Fitting a nanobody loop to a fibronectin type-III domain

An exposed protein strand poses a double problem: its backbone needs hydrogen-bond partners to replace water, while the greasy side chains beside it need nonpolar cover. Such is the site on this target, a fibronectin type-III domain-containing protein from cartilaginous fish. All structures and binding effects here come from computation, so however believable, they remain unmeasured predictions.

Target sequence: HCYLTRLLFLHPEPPDTPTNVQLSVTSSTSLTVTFEEPLCVNSAIVTRYKVEWSCHKDFTPLCGVIIMHNLSTLNCPITGLLTGKEYYIRVSAANMKGWGAPQASTPPFAAPSSE

Starting nanobody: QVQLQESGGGLVAAGGSLRLSCAASGNTSNIGVMGWYRQAPGKERELVASIRRDGGANYADSVKGRFTISRDNAKNTVYLAMASLKPEDTAVYYCAAKDYDKDYEYMFFGDGFEYWGQGTQVTVSS

Predicted structure:
């Protein structure tokens, strides 16, 4: 679908960004990110997703990383967070060629809350 | 759920050694990654070291080569062996843990652990 030139040459590259990356508050100490597959996997199957979170919009430093190995549900809870603290989240996909570029969530940040 | 209790802190001269222990109790059958954090007065809490159930360890750059994290899965206990201690290592040290999930691989540098101990003071005199 994505690149006629790549299909013709069978030239794998890391995947495009995940799509529809949505961030929601799921408890007073947790957020959840949901997302969908990249539009282009670039001639190799996606094998993993990476969810990164930070208190800083430039993701420097990171607070944590979750690597997801089971791809049947593209839903990632992020627990152990501080109530009222704002966190930025982004998601990347990987294939045999490595990690693709991250996609920031929508909304770009959220804070866990009891409501 | 899981309760964590640290021990082994205290006062030590620069260049000295300490060994911290953290025992887990309660529903300990599903403990995944465990780690040690520290917080000096006026500073943010920082990861010192973490260790996965399979023994894979990760260290902050400031402690590599001086500190060793280990765990005894039969005792649900994690240890931090600290050598060549410096005054900059003075802090309250906290044990932390997260439940295991076979589908997720966790790496924490800040917020993310679910269970925390009360902390143990380490003071390194110059």
């Amino acid at each position: 679908h994505c690149y006629l030139t790549r299909l013709l040459f069978l030239h794998p590259e890391p995947p495009d960004t995940p799509t529809n990356v949505q961030l929601s508050v799921t408890s007073s100490t947790s957020l959840t990110v949901t997302f969908e597959e990249p539009l282009c996997v670039n001639s190799a199957i996606v094998t993993r997703y990476k969810v990164e979170w930070s208190c800083h919009k430039d993701f420097t430093p990171l607070c944590g990383v979750i690597i997801m190995h089971n791809l049947s549900t593209l839903n990632c809870p992020i627990t152990g967070l501080l109530t009222g603290k704002e966190y930025y989240i982004r998601v990347s996909a990987a294939n045999m060629k490595g990690w693709g570029a991250p996609q920031a969530s929508t909304p770009p940040f959220a804070a866990p809350s009891s409501e | 759920q899981v309760q964590l209790q640290e021990s082994g802190g205290g006062l030590v001269a620069a260049g000295g050694s300490l060994r911290l222990s953290c025992a887990a109790s309660g529903n300990t059958s599903n403990i995944g990654v465990m780690g040690w954090y520290r917080q000096a007065p006026g500073k943010e809490r920082e990861l010192v070291a973490s260790i996965r159930r399979d023994g894979g360890a990760n260290y902050a750059d400031s402690v590599k080569g001086r500190f060793t994290i280990s765990r005894d899965n039969a005792k649900n206990t994690v240890y931090l062996a600290m050598a060549s201690l410096k005054p900059e290592d003075t802090a309250v040290y906290y044990c932390a843990a997260k439940d295991y999930d076979k589908d997720y691989e966790y790496m924490f540098f800040g917020d993310g652990f679910e269970y925390w101990g009360q902390g143990t003071q380490v003071t390194v005199s110059s």

Numbering runs sequentially along each chain, without an antibody scheme. The binder's CDR3 loop, which holds every changed position, pairs backbone to backbone with the target from Cys63 to His69. The starting design is the first running best.

Round 1. What comes of leucine in place of Phe113, a binder residue that only grazes the target's Gly80?

Prediction: The modelled interaction gets weaker, and the change is dropped. Leucine grazes Gly80 too. Binder Tyr104 gains contact with Pro77, but Glu105 loses its packing against Ile67, and hydrogen bonds to the target's Trp53 and Thr79 disappear. The effect seems indirect, perhaps a shift of the loop.

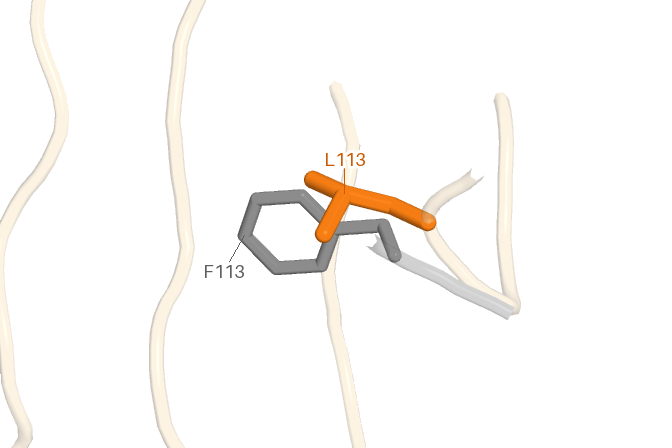
Leucine in place of Phe113, with the old side chain gray and the new one orange; target residues, blue in these close-ups, are too distant to appear. The close-ups each come from a single predicted structure, whose polar contacts are dashed; the description keeps to bonds found in a majority of the models.

Round 2. Binder Gly112 makes a backbone hydrogen bond with Gly80, in a target loop. How does lysine fare in its place?

Prediction: Binding is predicted to be far weaker, and glycine stays. No reliable bound arrangement emerges. Glycine needs little room and can adopt backbone angles that other residues resist, and either property may matter here.

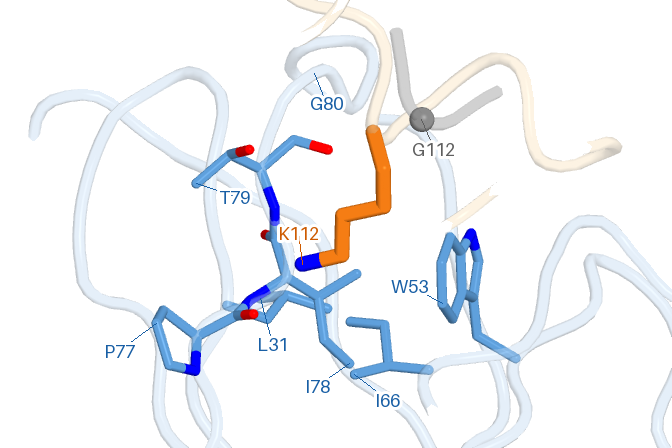
Lysine in place of Gly112, overlaid on the earlier pose near target Trp53, Thr79 and Gly80.

Round 3. What about glutamine in place of Phe108, whose ring rests against Trp53 on a target strand?

Prediction: This is predicted to impair binding greatly and is discarded. Glutamine only brushes Trp53 and Cys63, although binder Tyr104 gains contact with Pro77. A polar amide is probably poor cover for tryptophan's broad nonpolar face.

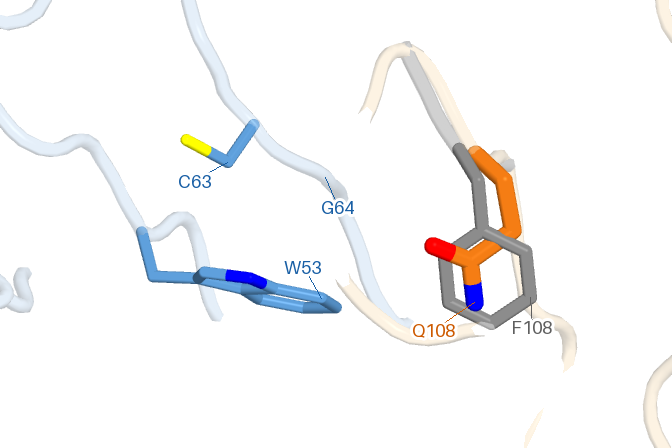
Glutamine in place of Phe108, with target Trp53, Cys63 and Gly64.

Round 4. What happens with asparagine in place of Gly112, the backbone partner of the target's Gly80?

Prediction: The modelled interface deteriorates sharply, with no dependable placement of the binder, so glycine remains. Asparagine is uncharged, shorter than lysine and tolerant of unusual backbone angles, which suggests that lack of room is the difficulty.

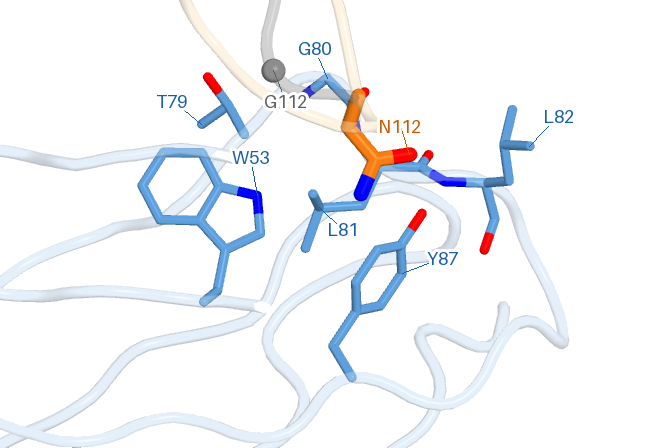
Asparagine in place of Gly112, overlaid on the earlier pose near target Trp53, Gly80 and Tyr87.

Round 5. Binder Lys98 hydrogen-bonds to the target's Thr79, while Gly112 bonds to Gly80 and Phe113 grazes it. What follows from aspartate in place of Lys98, leucine in place of Gly112 and glutamate in place of Phe113?

Prediction: The variant is predicted to bind far more weakly and is set aside. Its position on the target is uncertain. Losing glycine could be enough, but the three effects cannot be separated.

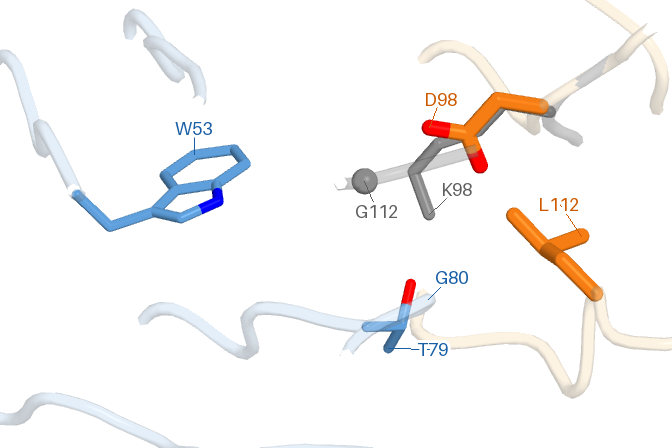
Leucine in place of Gly112 and aspartate in place of Lys98, overlaid on the earlier pose near target Trp53, Thr79 and Gly80.

Round 6. What of histidine in place of Asp103, with tryptophan in place of Glu105? The aspartate bonds to the target's His69 backbone and to Asn70; the glutamate pairs with Ile67, lies against it and hydrogen-bonds to His69.

Prediction: The modelled interaction gets much weaker, and neither change is kept. No trustworthy complex forms. Bulky tryptophan may disturb the strand pairing, though histidine could share responsibility.

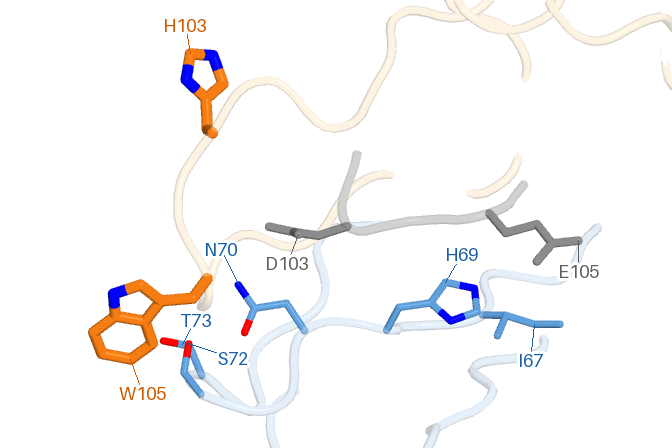
Histidine in place of Asp103 and tryptophan in place of Glu105, overlaid on the earlier pose near target Ile67, His69 and Asn70.

Round 7. Binder Asp103 holds the target's His69 and Asn70, Met107 pairs with and covers Val65, and Phe108 leans on Trp53. What results from phenylalanine in place of Asp103, histidine in place of Met107 and isoleucine in place of Phe108?

Prediction: Together they are predicted to improve binding, and all three enter the running best. The backbone bonds survive. Phe103 lies against Asn70 without hydrogen-bonding to it, His107 contacts Ile67, and Ile108 skims Cys63 and Gly64. These contacts do not clearly explain the gain or single out one change.

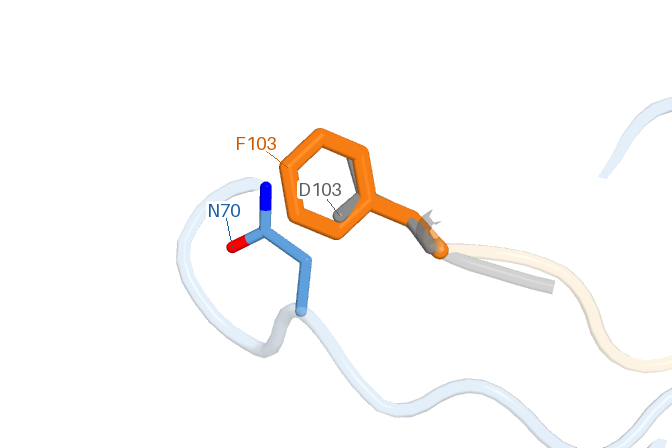
Phenylalanine in place of Asp103, with target Asn70.

Round 8. How does the binder respond to threonine in place of Lys98, asparagine in place of Phe103 and leucine in place of Glu105? The old side chains touch the target's Thr79, Asn70, and Ile67 and His69, respectively.

Prediction: The combination is predicted to weaken binding severely and is dropped. The model cannot settle on a bound position. Leucine cannot reproduce glutamate's hydrogen bond to His69, one possible cause among three changes.

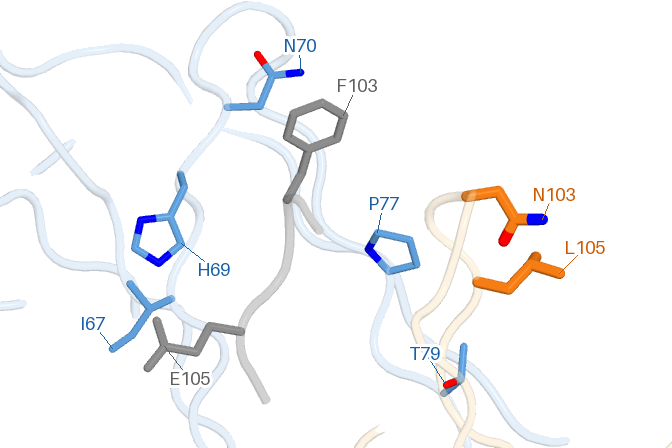
Leucine in place of Glu105 and asparagine in place of Phe103, overlaid on the earlier pose near target Ile67, His69 and Asn70.

Round 9. Binder Phe103 meets the target's His69 and Asn70, and Gly112 bonds to Gly80. What comes of leucine in place of Phe103 with glutamate in place of Gly112?

Prediction: Much weaker binding is predicted, with no convincing docking, so the running best stands. Glutamate is the likelier cause, given the single replacements of Gly112.

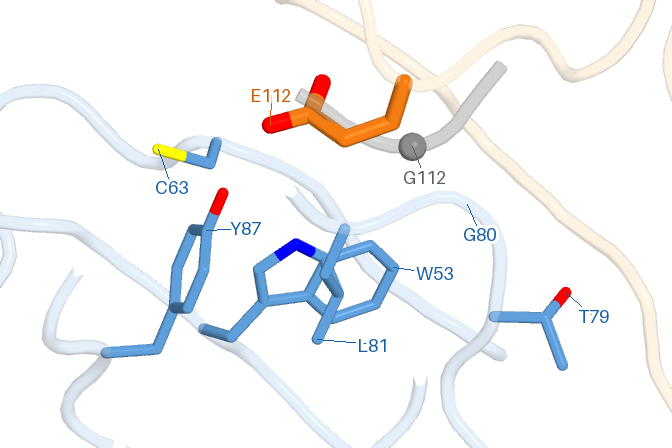
Glutamate in place of Gly112, with target Trp53, Gly80 and Tyr87.

Round 10. What about asparagine in place of Lys98, which bonds to the target's Thr79, and aspartate in place of Phe103, which lies against Asn70?

Prediction: The modelled interface deteriorates, and both are rejected. Asp103 regains its hydrogen bond to Asn70 and binder Ile108 reaches Trp53, but Asn98 makes no lasting contact and binder Glu114 also releases Thr79. Leaving Thr79 with nothing in exchange may be the cost.

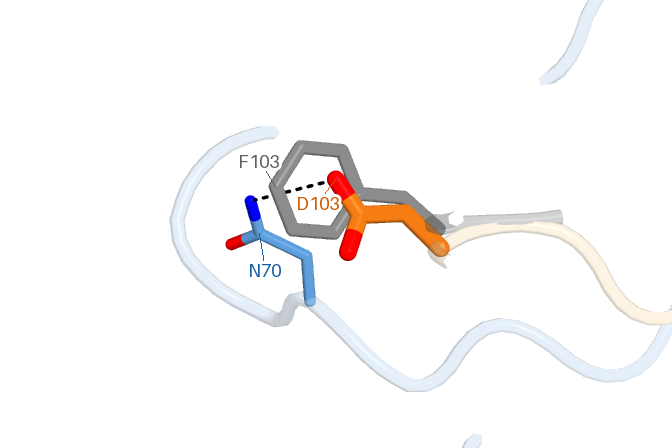
Aspartate in place of Phe103, with target Asn70.

Round 11. With Phe103, His107 and Ile108 now in the binder, what does leucine do in place of Phe113, still only grazing the target's Gly80?

Prediction: This time the design is predicted to bind more tightly, and Leu113 joins the running best. Leucine itself still just grazes Gly80. Binder framework residue Glu44 gains a salt bridge to Lys85 and Ile108 meets Trp53, while contacts from Tyr104 to Cys76 and His107 to Ile67 fade. The reversal from round 1 suggests an indirect effect that depends on the surrounding loop.

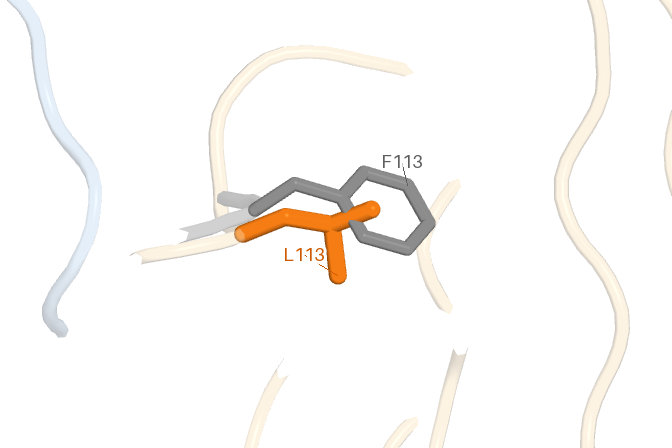
Leucine in place of Phe113, with no target residue near enough to draw.

Round 12. What happens with aspartate alone in place of Phe103, the binder residue touching His69 and Asn70 in a target loop?

Prediction: The modelled interaction is essentially unchanged, and phenylalanine stays. Aspartate keeps the backbone bond and adds a hydrogen bond to Asn70, while binder Tyr104 regains Cys76. Such different side chains performing alike suggests that the backbone matters most here.

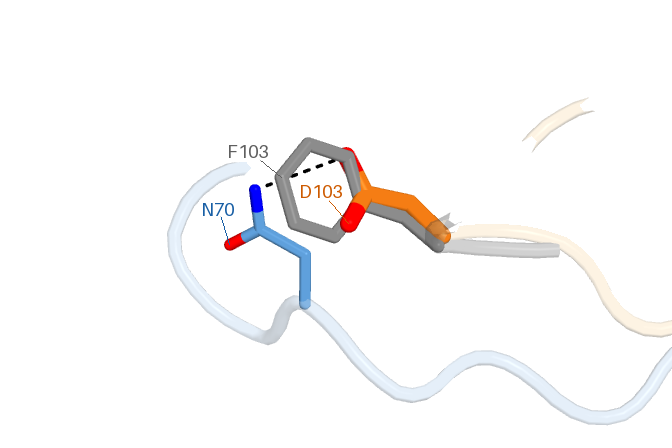
Aspartate in place of Phe103, beside target Asn70.

Round 13. Binder Tyr104 covers the target's Ile66, Met68 and Pro77 and hydrogen-bonds to the Asn75 backbone. How does arginine fare in its place?

Prediction: Predicted binding stays about level, and tyrosine is retained. Arginine loses Met68 and Pro77 but keeps Ile66 and the Asn75 bond. Its hydrocarbon stem and hydrogen-donating tip probably imitate tyrosine's ring and hydroxyl.

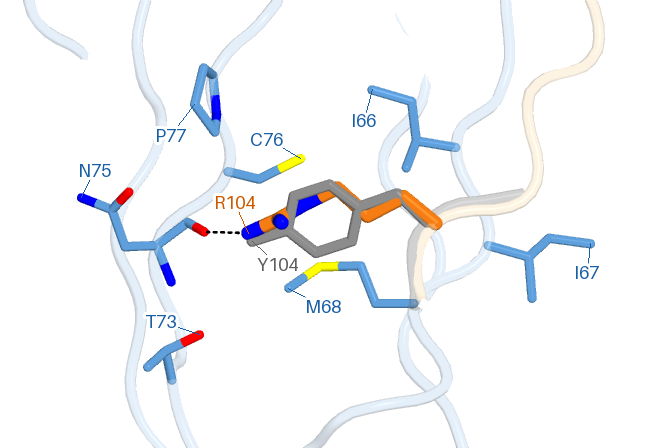
Arginine in place of Tyr104, with target Ile66, Met68, Asn75 and Pro77.

Round 14. What follows from arginine in place of His107, backbone partner of the target's Val65, and valine in place of Leu113, which brushes Gly80?

Prediction: The pair is predicted to impair binding heavily and is discarded. No credible bound structure emerges. A charge beside nonpolar Val65 and Ile67 could be costly, or branched valine could reshape the loop.

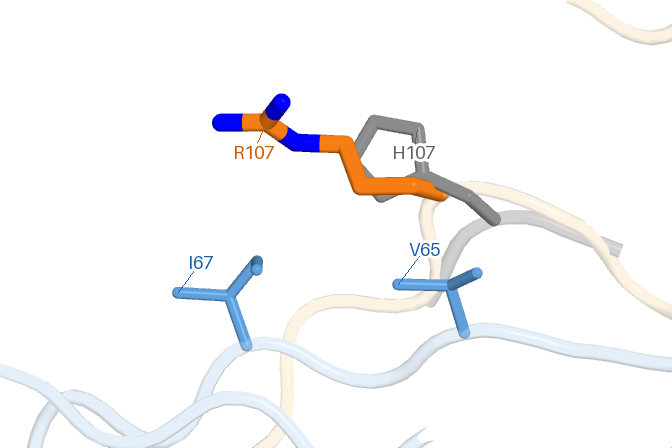
Arginine in place of His107, with target Val65 and Ile67.

Round 15. What of phenylalanine in place of Tyr104, methionine in place of His107 and tryptophan in place of Phe109? On the target, Tyr104 covers Ile66, Met68 and Pro77 and bonds to Asn75, His107 pairs with Val65, and Phe109 spans Leu62 to Gly64.

Prediction: The modelled interaction gets far weaker, and none is kept. Strand pairing persists. Phe104 adds contact with Cys76 but lacks the hydroxyl for Asn75, and Trp109 trades packing against Cys63 for Val65. The lost bond or the larger ring may be responsible.

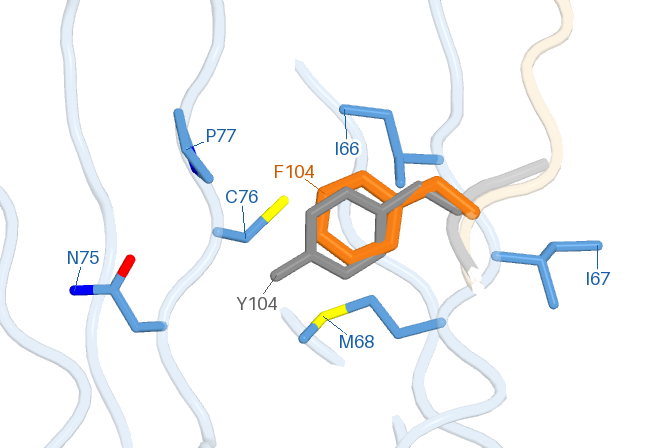
Phenylalanine in place of Tyr104, with target Ile66, Met68, Asn75 and Pro77.

Round 16. Binder Phe103 rests on the target's Asn70, and Phe109 on Leu62, Cys63 and Gly64. What results from methionine in place of Phe103 and isoleucine in place of Phe109?

Prediction: The modelled interface deteriorates greatly, so both phenylalanines stay. Met103 preserves the old contacts, whereas Ile109 keeps its backbone bond but covers only Leu62. The binder's Glu44 also loses its salt bridge. A flat ring probably suits this stretch better, though that change is not isolated.

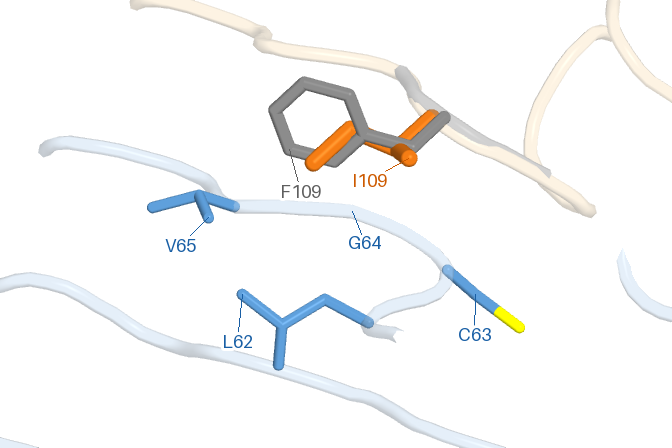
Isoleucine in place of Phe109, with target Leu62, Cys63, Gly64 and Val65.

Round 17. What about asparagine in place of Lys98 and proline in place of Glu114, when both old side chains hydrogen-bond to the target's Thr79 and the glutamate also lies against it?

Prediction: The pair is predicted to strengthen binding and joins the running best. Asn98 has no persistent target contact, while Pro114 nestles against Thr79 and Gly80. Proline may repay the lost bonds through close fit and a stiffer loop, though it is not tested alone.

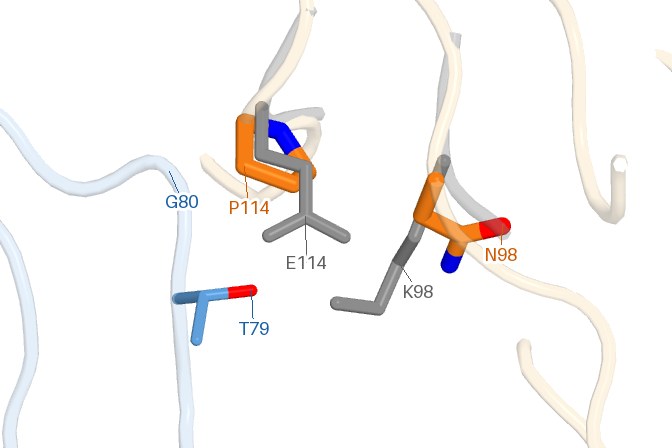
Proline in place of Glu114 and asparagine in place of Lys98, with target Thr79 and Gly80.

Round 18. How does the binder fare with phenylalanine in place of Tyr104, phenylalanine in place of Ile108 and arginine in place of Gly112? The old residues engage the target's Ile66, Met68 and Asn75; Trp53; and Gly80, respectively.

Prediction: It is predicted to bind far more weakly, and the running best holds. Phe104 adds Cys76 and Pro77 but loses Asn75, Phe108 moves onto Gly64, and Arg112 merely brushes Gly80. Binder Phe109 releases Leu62 and its bond to Cys63, and framework Arg45 its bond to Gly80. Crowding at position 112 is a likely contributor.

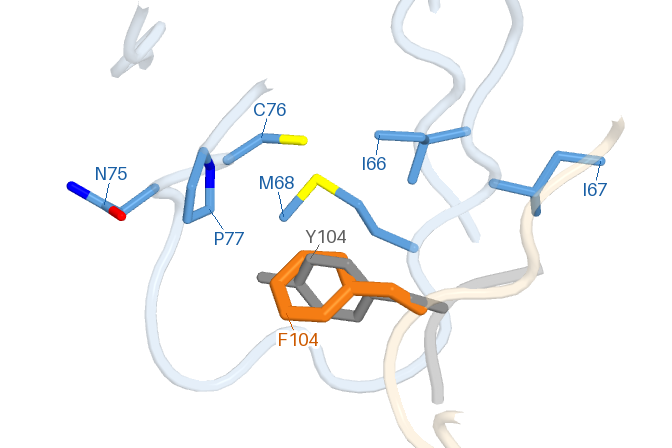
Phenylalanine in place of Tyr104, with target Ile66, Met68, Asn75 and Pro77.

The best design overall comes from round 17 and carries Asn98, Phe103, His107, Ile108, Leu113 and Pro114. It is predicted to bind far more tightly than the start, through a confidently modelled interface.

Final nanobody: QVQLQESGGGLVAAGGSLRLSCAASGNTSNIGVMGWYRQAPGKERELVASIRRDGGANYADSVKGRFTISRDNAKNTVYLAMASLKPEDTAVYYCAANDYDKFYEYHIFGDGLPYWGQGTQVTVSS

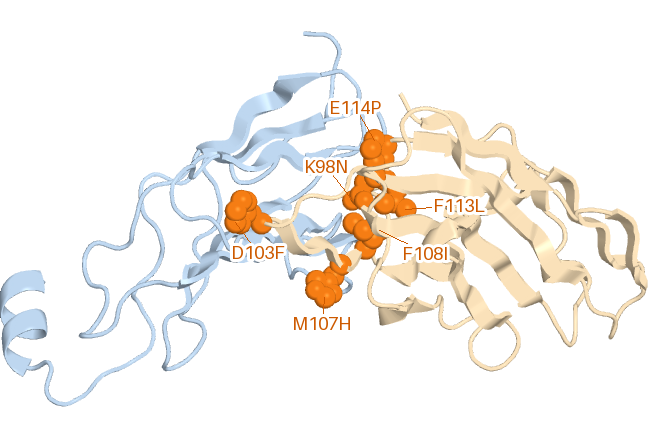
The final complex, with the target pale blue, the binder pale orange and side chains differing from the start as orange spheres.

The predictions favor a CDR3 that pairs like a strand, with binder positions 103, 105, 107, 109 and 110 bonding to the target backbone at His69, Ile67, Val65 and Cys63. Position 103 accepts phenylalanine or aspartate. Position 104 suits a side chain that covers Ile66 and donates a hydrogen bond to Asn75, and 108 a nonpolar one near Trp53. Proline at 114, alongside Asn98, fits against Thr79 and Gly80, while leucine at 113 helps only in context. Binder Tyr106 against Ile66, Asp111 against Lys85 and Tyr87, and Arg45 against Gly80 and Leu82 complete the modelled interface but are never varied.

Above all, the predictions favor keeping Gly112 and disfavor glutamine at 108. They also favor retaining Glu105, Phe109 and a hydrogen-bond donor at 104, though that evidence comes from combined changes.